# Fitting a nanobody to a winged helix-turn-helix protein

The target is a winged helix-turn-helix domain-containing protein from Gammaproteobacteria, possibly just one domain of it. The site spans its N-terminal stretch, an adjoining helix and residues nearer the C-terminus.

Target sequence: AGQGNPISLTRKEFLLLWLLASRAGEIVPRTAIASEVWGINFDSETNTVDVAIRRLRAKVDDPFEKKLIMTVRGMGYRLQAE

Starting nanobody: QVQLQESGGGLVQAGGSLRLSCAVSGSEIFIFDMDWYRQAPGKQRELVASLLMDKVSSYADSVKGRFTITRDNAKNTVYLQMNSLKPEDTAVYYCHALLFPADRLHTLFDYWGQGTQVTVSS

Numbering runs sequentially along each chain, not by an antibody scheme. However plausible, the structures and binding effects here are computed, not measured. Each variant is made from the incumbent, the best design so far, and compared with it.

## Around target Lys66 and Asn5

What happens with D33S and D110S? Binder Asp33 forms a salt bridge with target Lys66, while binder Asp110 hydrogen-bonds to target Asn5 and touches Phe64.

Prediction: Binding is essentially unchanged, and the starting design stays. Ser33 loses the salt bridge, while Ser110 keeps a backbone hydrogen bond to Asn5 and the Phe64 contact. Neither carboxylate seems essential.

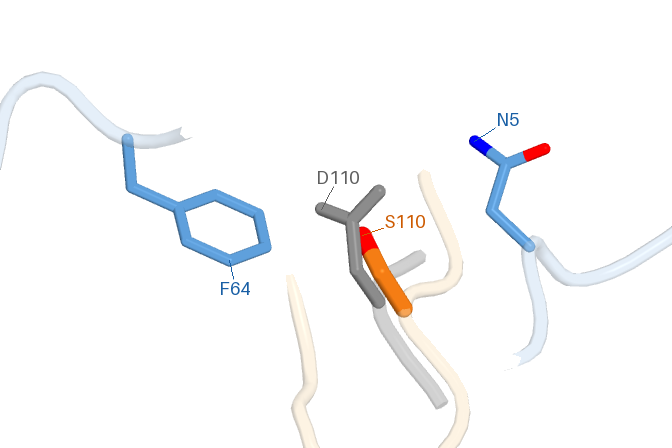
D110S beside target Asn5 and Phe64, with the old side chain gray, the new one orange and target residues blue. Throughout, dashed lines are the polar contacts of just the one model drawn; the description keeps to bonds found in a majority of the models.

How do S50R and F100I fare? Binder Ser50 hydrogen-bonds to target Lys66, and binder Phe100 rests against target Leu9 and Phe14.

Prediction: The variant is far inferior by the score and has no reliable placement. Arginine may repel the lysine, and isoleucine may not replace a flat ring.

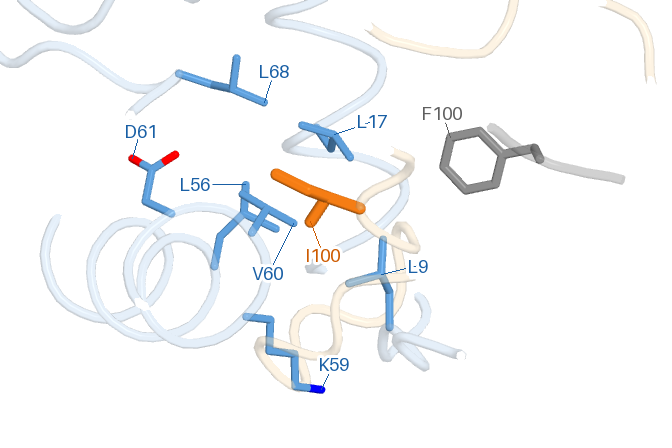
F100I overlaid on the incumbent's pose, with target Leu9, Leu17 and Val60.

What about D35E with L52R? Binder Asp35 makes another salt bridge to target Lys66, and binder Leu52 contacts target Leu79 and Gln80.

Prediction: The calculation strongly disfavors the pair, leaving the binding geometry uncertain. Glutamate keeps the charge but may overreach, while arginine brings charge to a partly nonpolar patch.

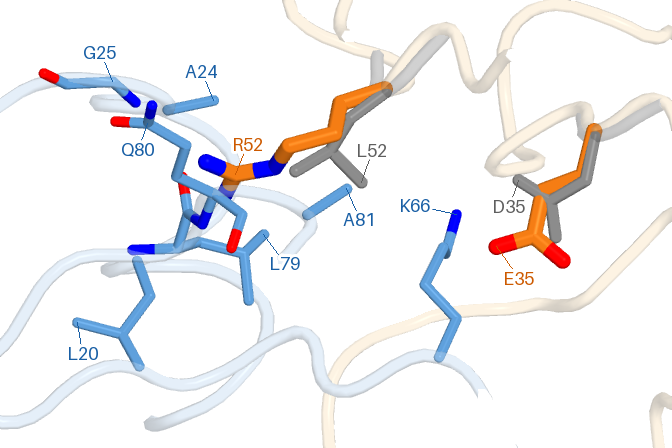
L52R and D35E overlaid on the incumbent's pose, with target Lys66, Leu79 and Gln80.

## The helix end and the N-terminal stretch

What follows from K55I and D110E? Binder Lys55 only grazes target Ser22 and Ala24, whereas binder Asp110 bonds to target Asn5.

Prediction: This is expected to be a much weaker binder, with no dependable pose. Glutamate's extra length might disturb the Asn5 pairing, or isoleucine might suit its peripheral position poorly.

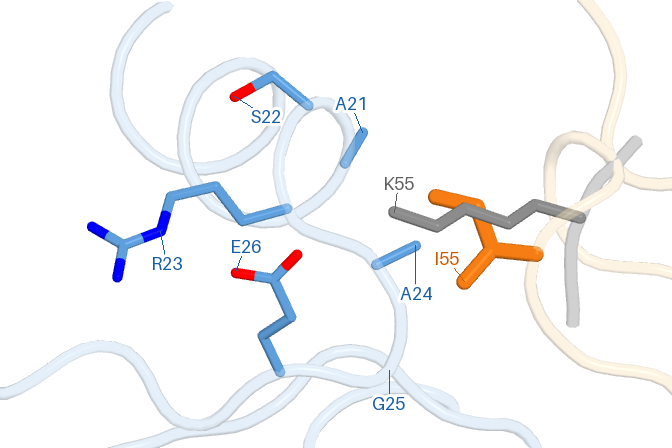
K55I overlaid on the incumbent's pose, with target Ser22 and Ala24.

How does the interface respond to L52F and L108Y? Binder Leu52 meets target Leu79 and Gln80, while binder Leu108 lies against target Ile7 and pairs with its backbone.

Prediction: These substitutions are predicted to be very damaging. No trustworthy complex emerges, but either ring could be too bulky for a space that fits leucine.

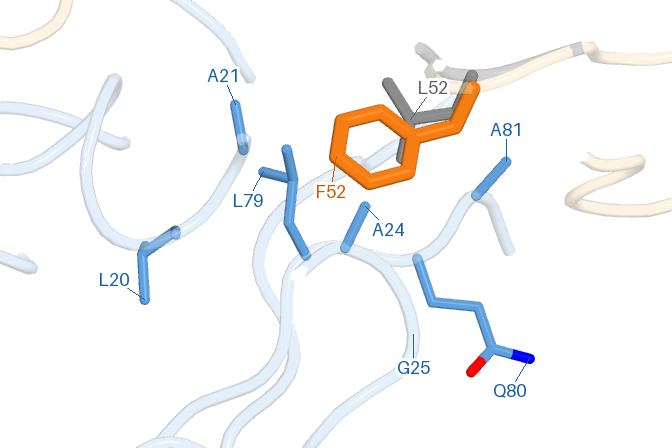
L52F overlaid on the incumbent's pose, with target Ala24, Leu79 and Gln80.

What if F32Y accompanies S50R? Binder Phe32 sits among target Leu17, Ala21 and Leu79, and binder Ser50 engages target Lys66.

Prediction: Predicted binding is reduced, and the placement is uncertain. Both Arg50 variants lose ground, consistent with repulsion from Lys66, although a tyrosine hydroxyl among nonpolar groups could also be costly.

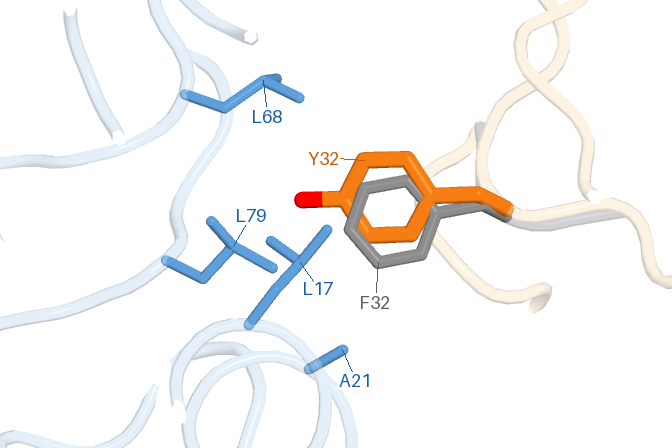
F32Y with target Leu17, Ala21, Leu68 and Leu79.

## Along CDR3

Where do L108Q and Y111R lead? Binder Leu108 covers target Ile7, and binder Tyr111 leans on target Gln3 and Gly4.

Prediction: The calculation heavily disfavors this variant and settles on no clear pose. Flexible polar side chains may remove packing that holds CDR3, the third binding loop, alongside the target.

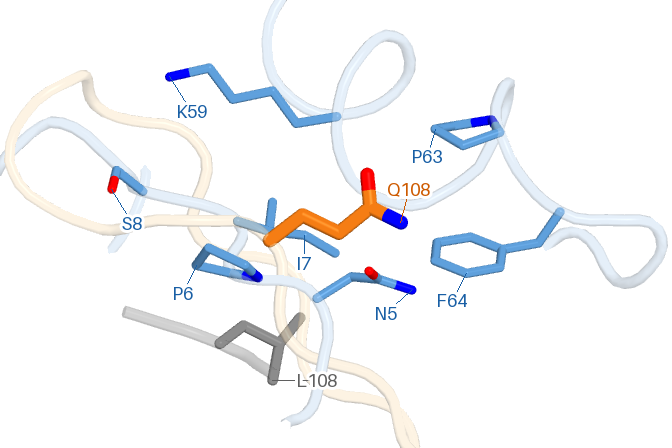
L108Q overlaid on the incumbent's pose, with target Ile7 and Phe64.

What do H106Y and D110S do together? Binder His106 pairs with the backbone of target Leu9 and touches Arg11 and Phe14. Binder Asp110 contacts target Asn5 and Phe64.

Prediction: The variant is superior by the score and becomes the incumbent, carrying both substitutions forward. Tyr106 keeps histidine's contacts and adds packing against Leu9, while Ser110 retains the Asn5 backbone bond and the Phe64 contact. The larger ring plausibly covers the nonpolar patch better, though neither substitution is tested alone.

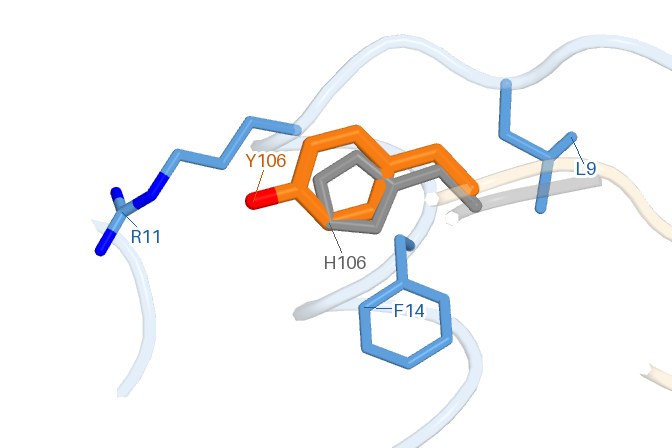
H106Y with target Leu9, Arg11 and Phe14.

What is the effect of T107S and F109Y? Binder Thr107 and Phe109 both touch target Pro6, and the ring also reaches target Gly4.

Prediction: A weaker binder is expected. Tyr109 keeps the ring's contacts, but Ser107 leaves Pro6 and only brushes target Ile7. Binder Ser58 also loses a hydrogen bond to the backbone of target Ala81. Threonine's methyl group may provide useful packing against the proline.

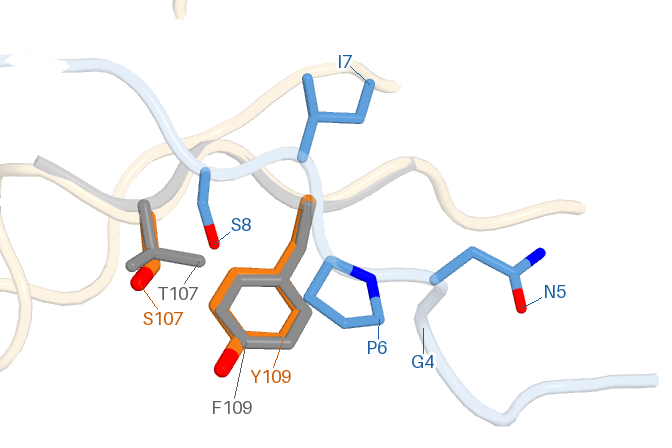
F109Y and T107S with target Gly4, Pro6 and Ile7.

## The nonpolar surface and its rim

How do L52M and Y111A compare with the incumbent? In the starting design, binder Leu52 adjoins target Leu79 and Gln80, and binder Tyr111 covers target Gln3 and Gly4.

Prediction: Predicted binding is sharply reduced, with no reliable geometry. Alanine removes a broad ring, and methionine changes the side chain's shape. Every replacement of Leu52 fares badly, suggesting a preference for leucine, but each comes with another substitution.

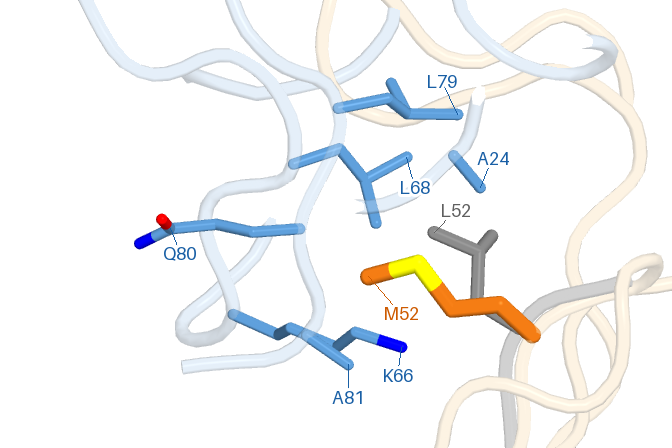
L52M overlaid on the incumbent's pose, with target Leu68, Leu79 and Gln80.

What comes of F32L and L98R? Binder Phe32 contacts target Leu17, Ala21 and Leu79, and binder Leu98 touches target Phe64.

Prediction: The pair is predicted to be advantageous, and both substitutions enter the new incumbent. Arg98 hydrogen-bonds to the backbone of target Val60 and Lys66 and lies against Phe64 and Leu68. Leu32 trades the ring's contacts for target Leu68. Binder Asp33, Leu52 and Val56 gain packing with target Lys66, Ala24 and Gln80, respectively.

Arginine's bonds to backbone carbonyls may outweigh its closeness to the positive Lys66, and the smaller Leu32 may make room for it. The two contributions cannot be separated.

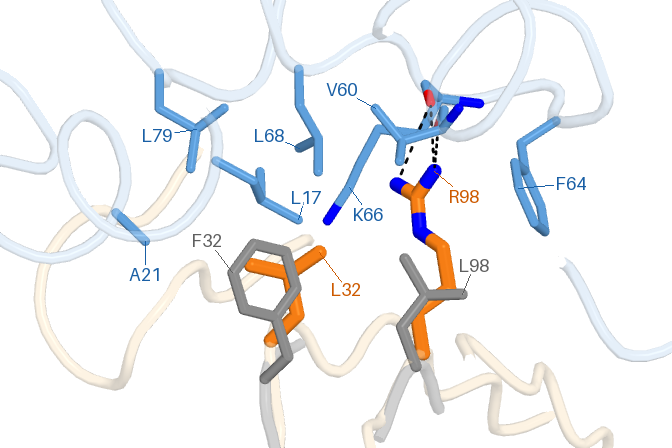
L98R and F32L with target Val60, Phe64, Lys66 and Leu68.

What about D35E and F100L? Binder Asp35 pairs with target Lys66, and binder Phe100 now spans target Leu9, Phe14 and Leu17.

Prediction: The variant is far inferior by the score, and its contacts are unresolved. Both Glu35 variants do poorly, so the salt bridge may need aspartate's shorter reach, but losing the ring could also explain this result.

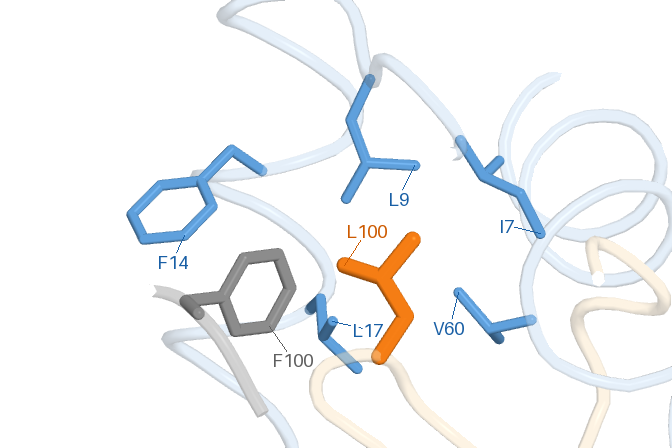
F100L overlaid on the incumbent's pose, with target Leu9, Phe14 and Leu17.

## Backbone pairing and nearby side chains

How do Y106F and Y111E perform? Binder Tyr106 sits against target Leu9, Arg11 and Phe14, while binder Tyr111 now only skims target Gly2 and Gln3.

Prediction: A much weaker binder is expected, without a convincing pose. The incumbent's contacts do not explain so large a loss.

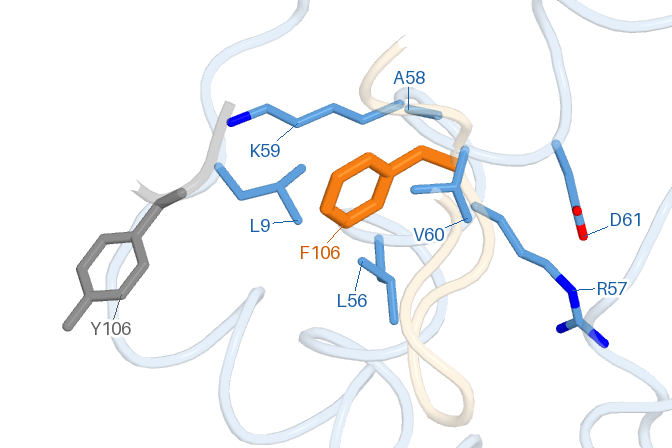
Y106F overlaid on the incumbent's pose, with target Leu9, Lys59 and Val60.

What changes with S50A and S110T? Binder Ser50 hydrogen-bonds to target Lys66, and binder Ser110 now contacts just target Phe64.

Prediction: The calculation strongly disfavors the pair. Ala50 still touches Lys66 but loses the hydrogen bond, while Thr110 regains backbone pairing with target Asn5. Binder Tyr37 and Val56 lose contact with target Glu65 and Gln80, respectively. The missing Ser50 hydroxyl is a plausible cause, though threonine's branching may contribute.

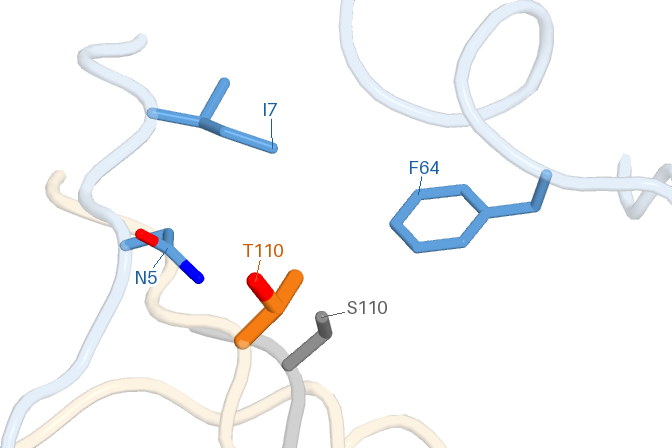
S110T with target Asn5, Ile7 and Phe64.

What results from L32R and F100P? Binder Leu32 touches target Leu68, and binder Phe100 covers target Leu9, Phe14 and Leu17.

Prediction: Predicted binding is greatly reduced, and the nanobody cannot be placed with confidence. Arginine may bury a charge near binder Arg98, while proline removes the aromatic ring and could distort the loop.

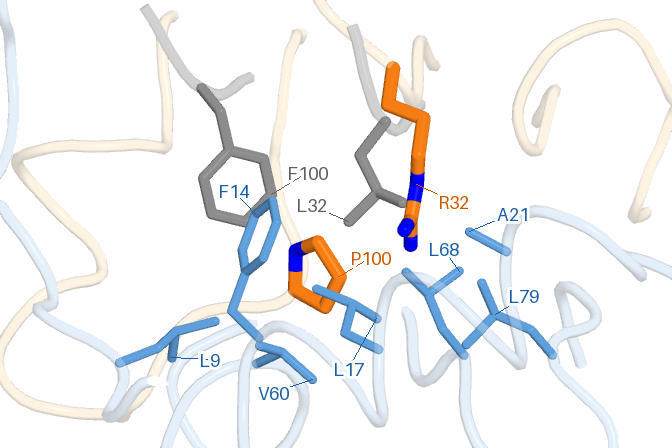
F100P and L32R overlaid on the incumbent's pose, with target Leu9, Phe14 and Leu68.

What happens with R98Y and Y106H? Binder Arg98 bonds to the backbone of target Val60 and Lys66, and binder Tyr106 contacts target Leu9, Arg11 and Phe14.

Prediction: The combination is predicted to be highly damaging. Tyr98 touches target Leu68 but loses the hydrogen bonds and the target Phe64 contact. His106 keeps its backbone bond to Leu9 but gives up packing there. Binder Asp33, Leu52 and His96 also shed contacts. Undoing interactions gained in both earlier improvements probably accounts for the drop.

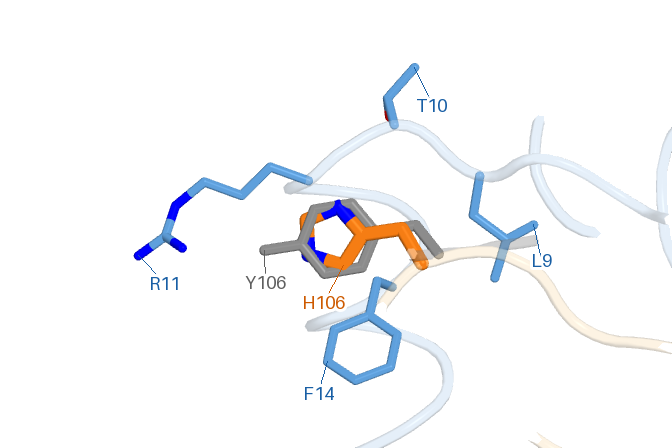
Y106H with target Leu9, Arg11 and Phe14.

## The whole interface

The best design carries F32L, L98R, H106Y and D110S. It is far superior to the start by the score, and its interface is confidently predicted.

Final nanobody: QVQLQESGGGLVQAGGSLRLSCAVSGSEIFILDMDWYRQAPGKQRELVASLLMDKVSSYADSVKGRFTITRDNAKNTVYLQMNSLKPEDTAVYYCHARLFPADRLYTLFSYWGQGTQVTVSS

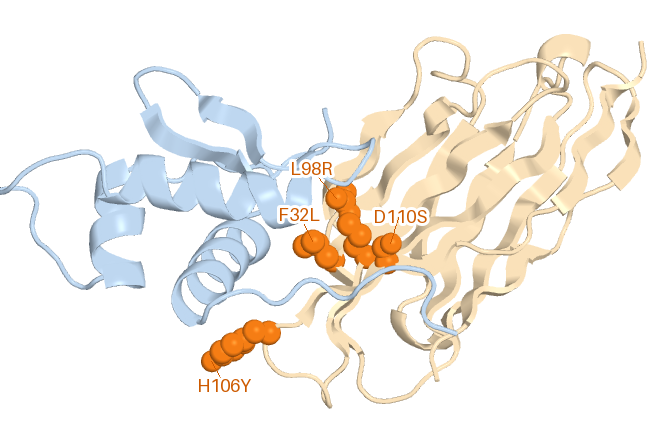
The final complex, with the target pale blue, the binder pale orange and side chains that differ from the start as orange spheres.

Because the substitutions come in pairs, preferences at single positions remain inferences. The predictions favor a CDR3 that pairs with the backbone of target Ile7 and Leu9, with the binder's aromatic Phe100 and Tyr106 covering target Leu9 and Phe14. They favor binder Arg98 reaching the backbone of target Val60 and Lys66, together with leucines at binder positions 32, 52 and 108 and threonine at 107 for nonpolar packing. Around target Lys66, they favor short polar partners, namely binder Asp35 and Ser50. The acids at binder positions 33 and 110 appear dispensable.

On the binder, the predictions argue against lengthening the acids at 35 or 110, placing arginine at 32, 50 or 52, and removing the Ser50 hydroxyl or the rings at 100 and 111.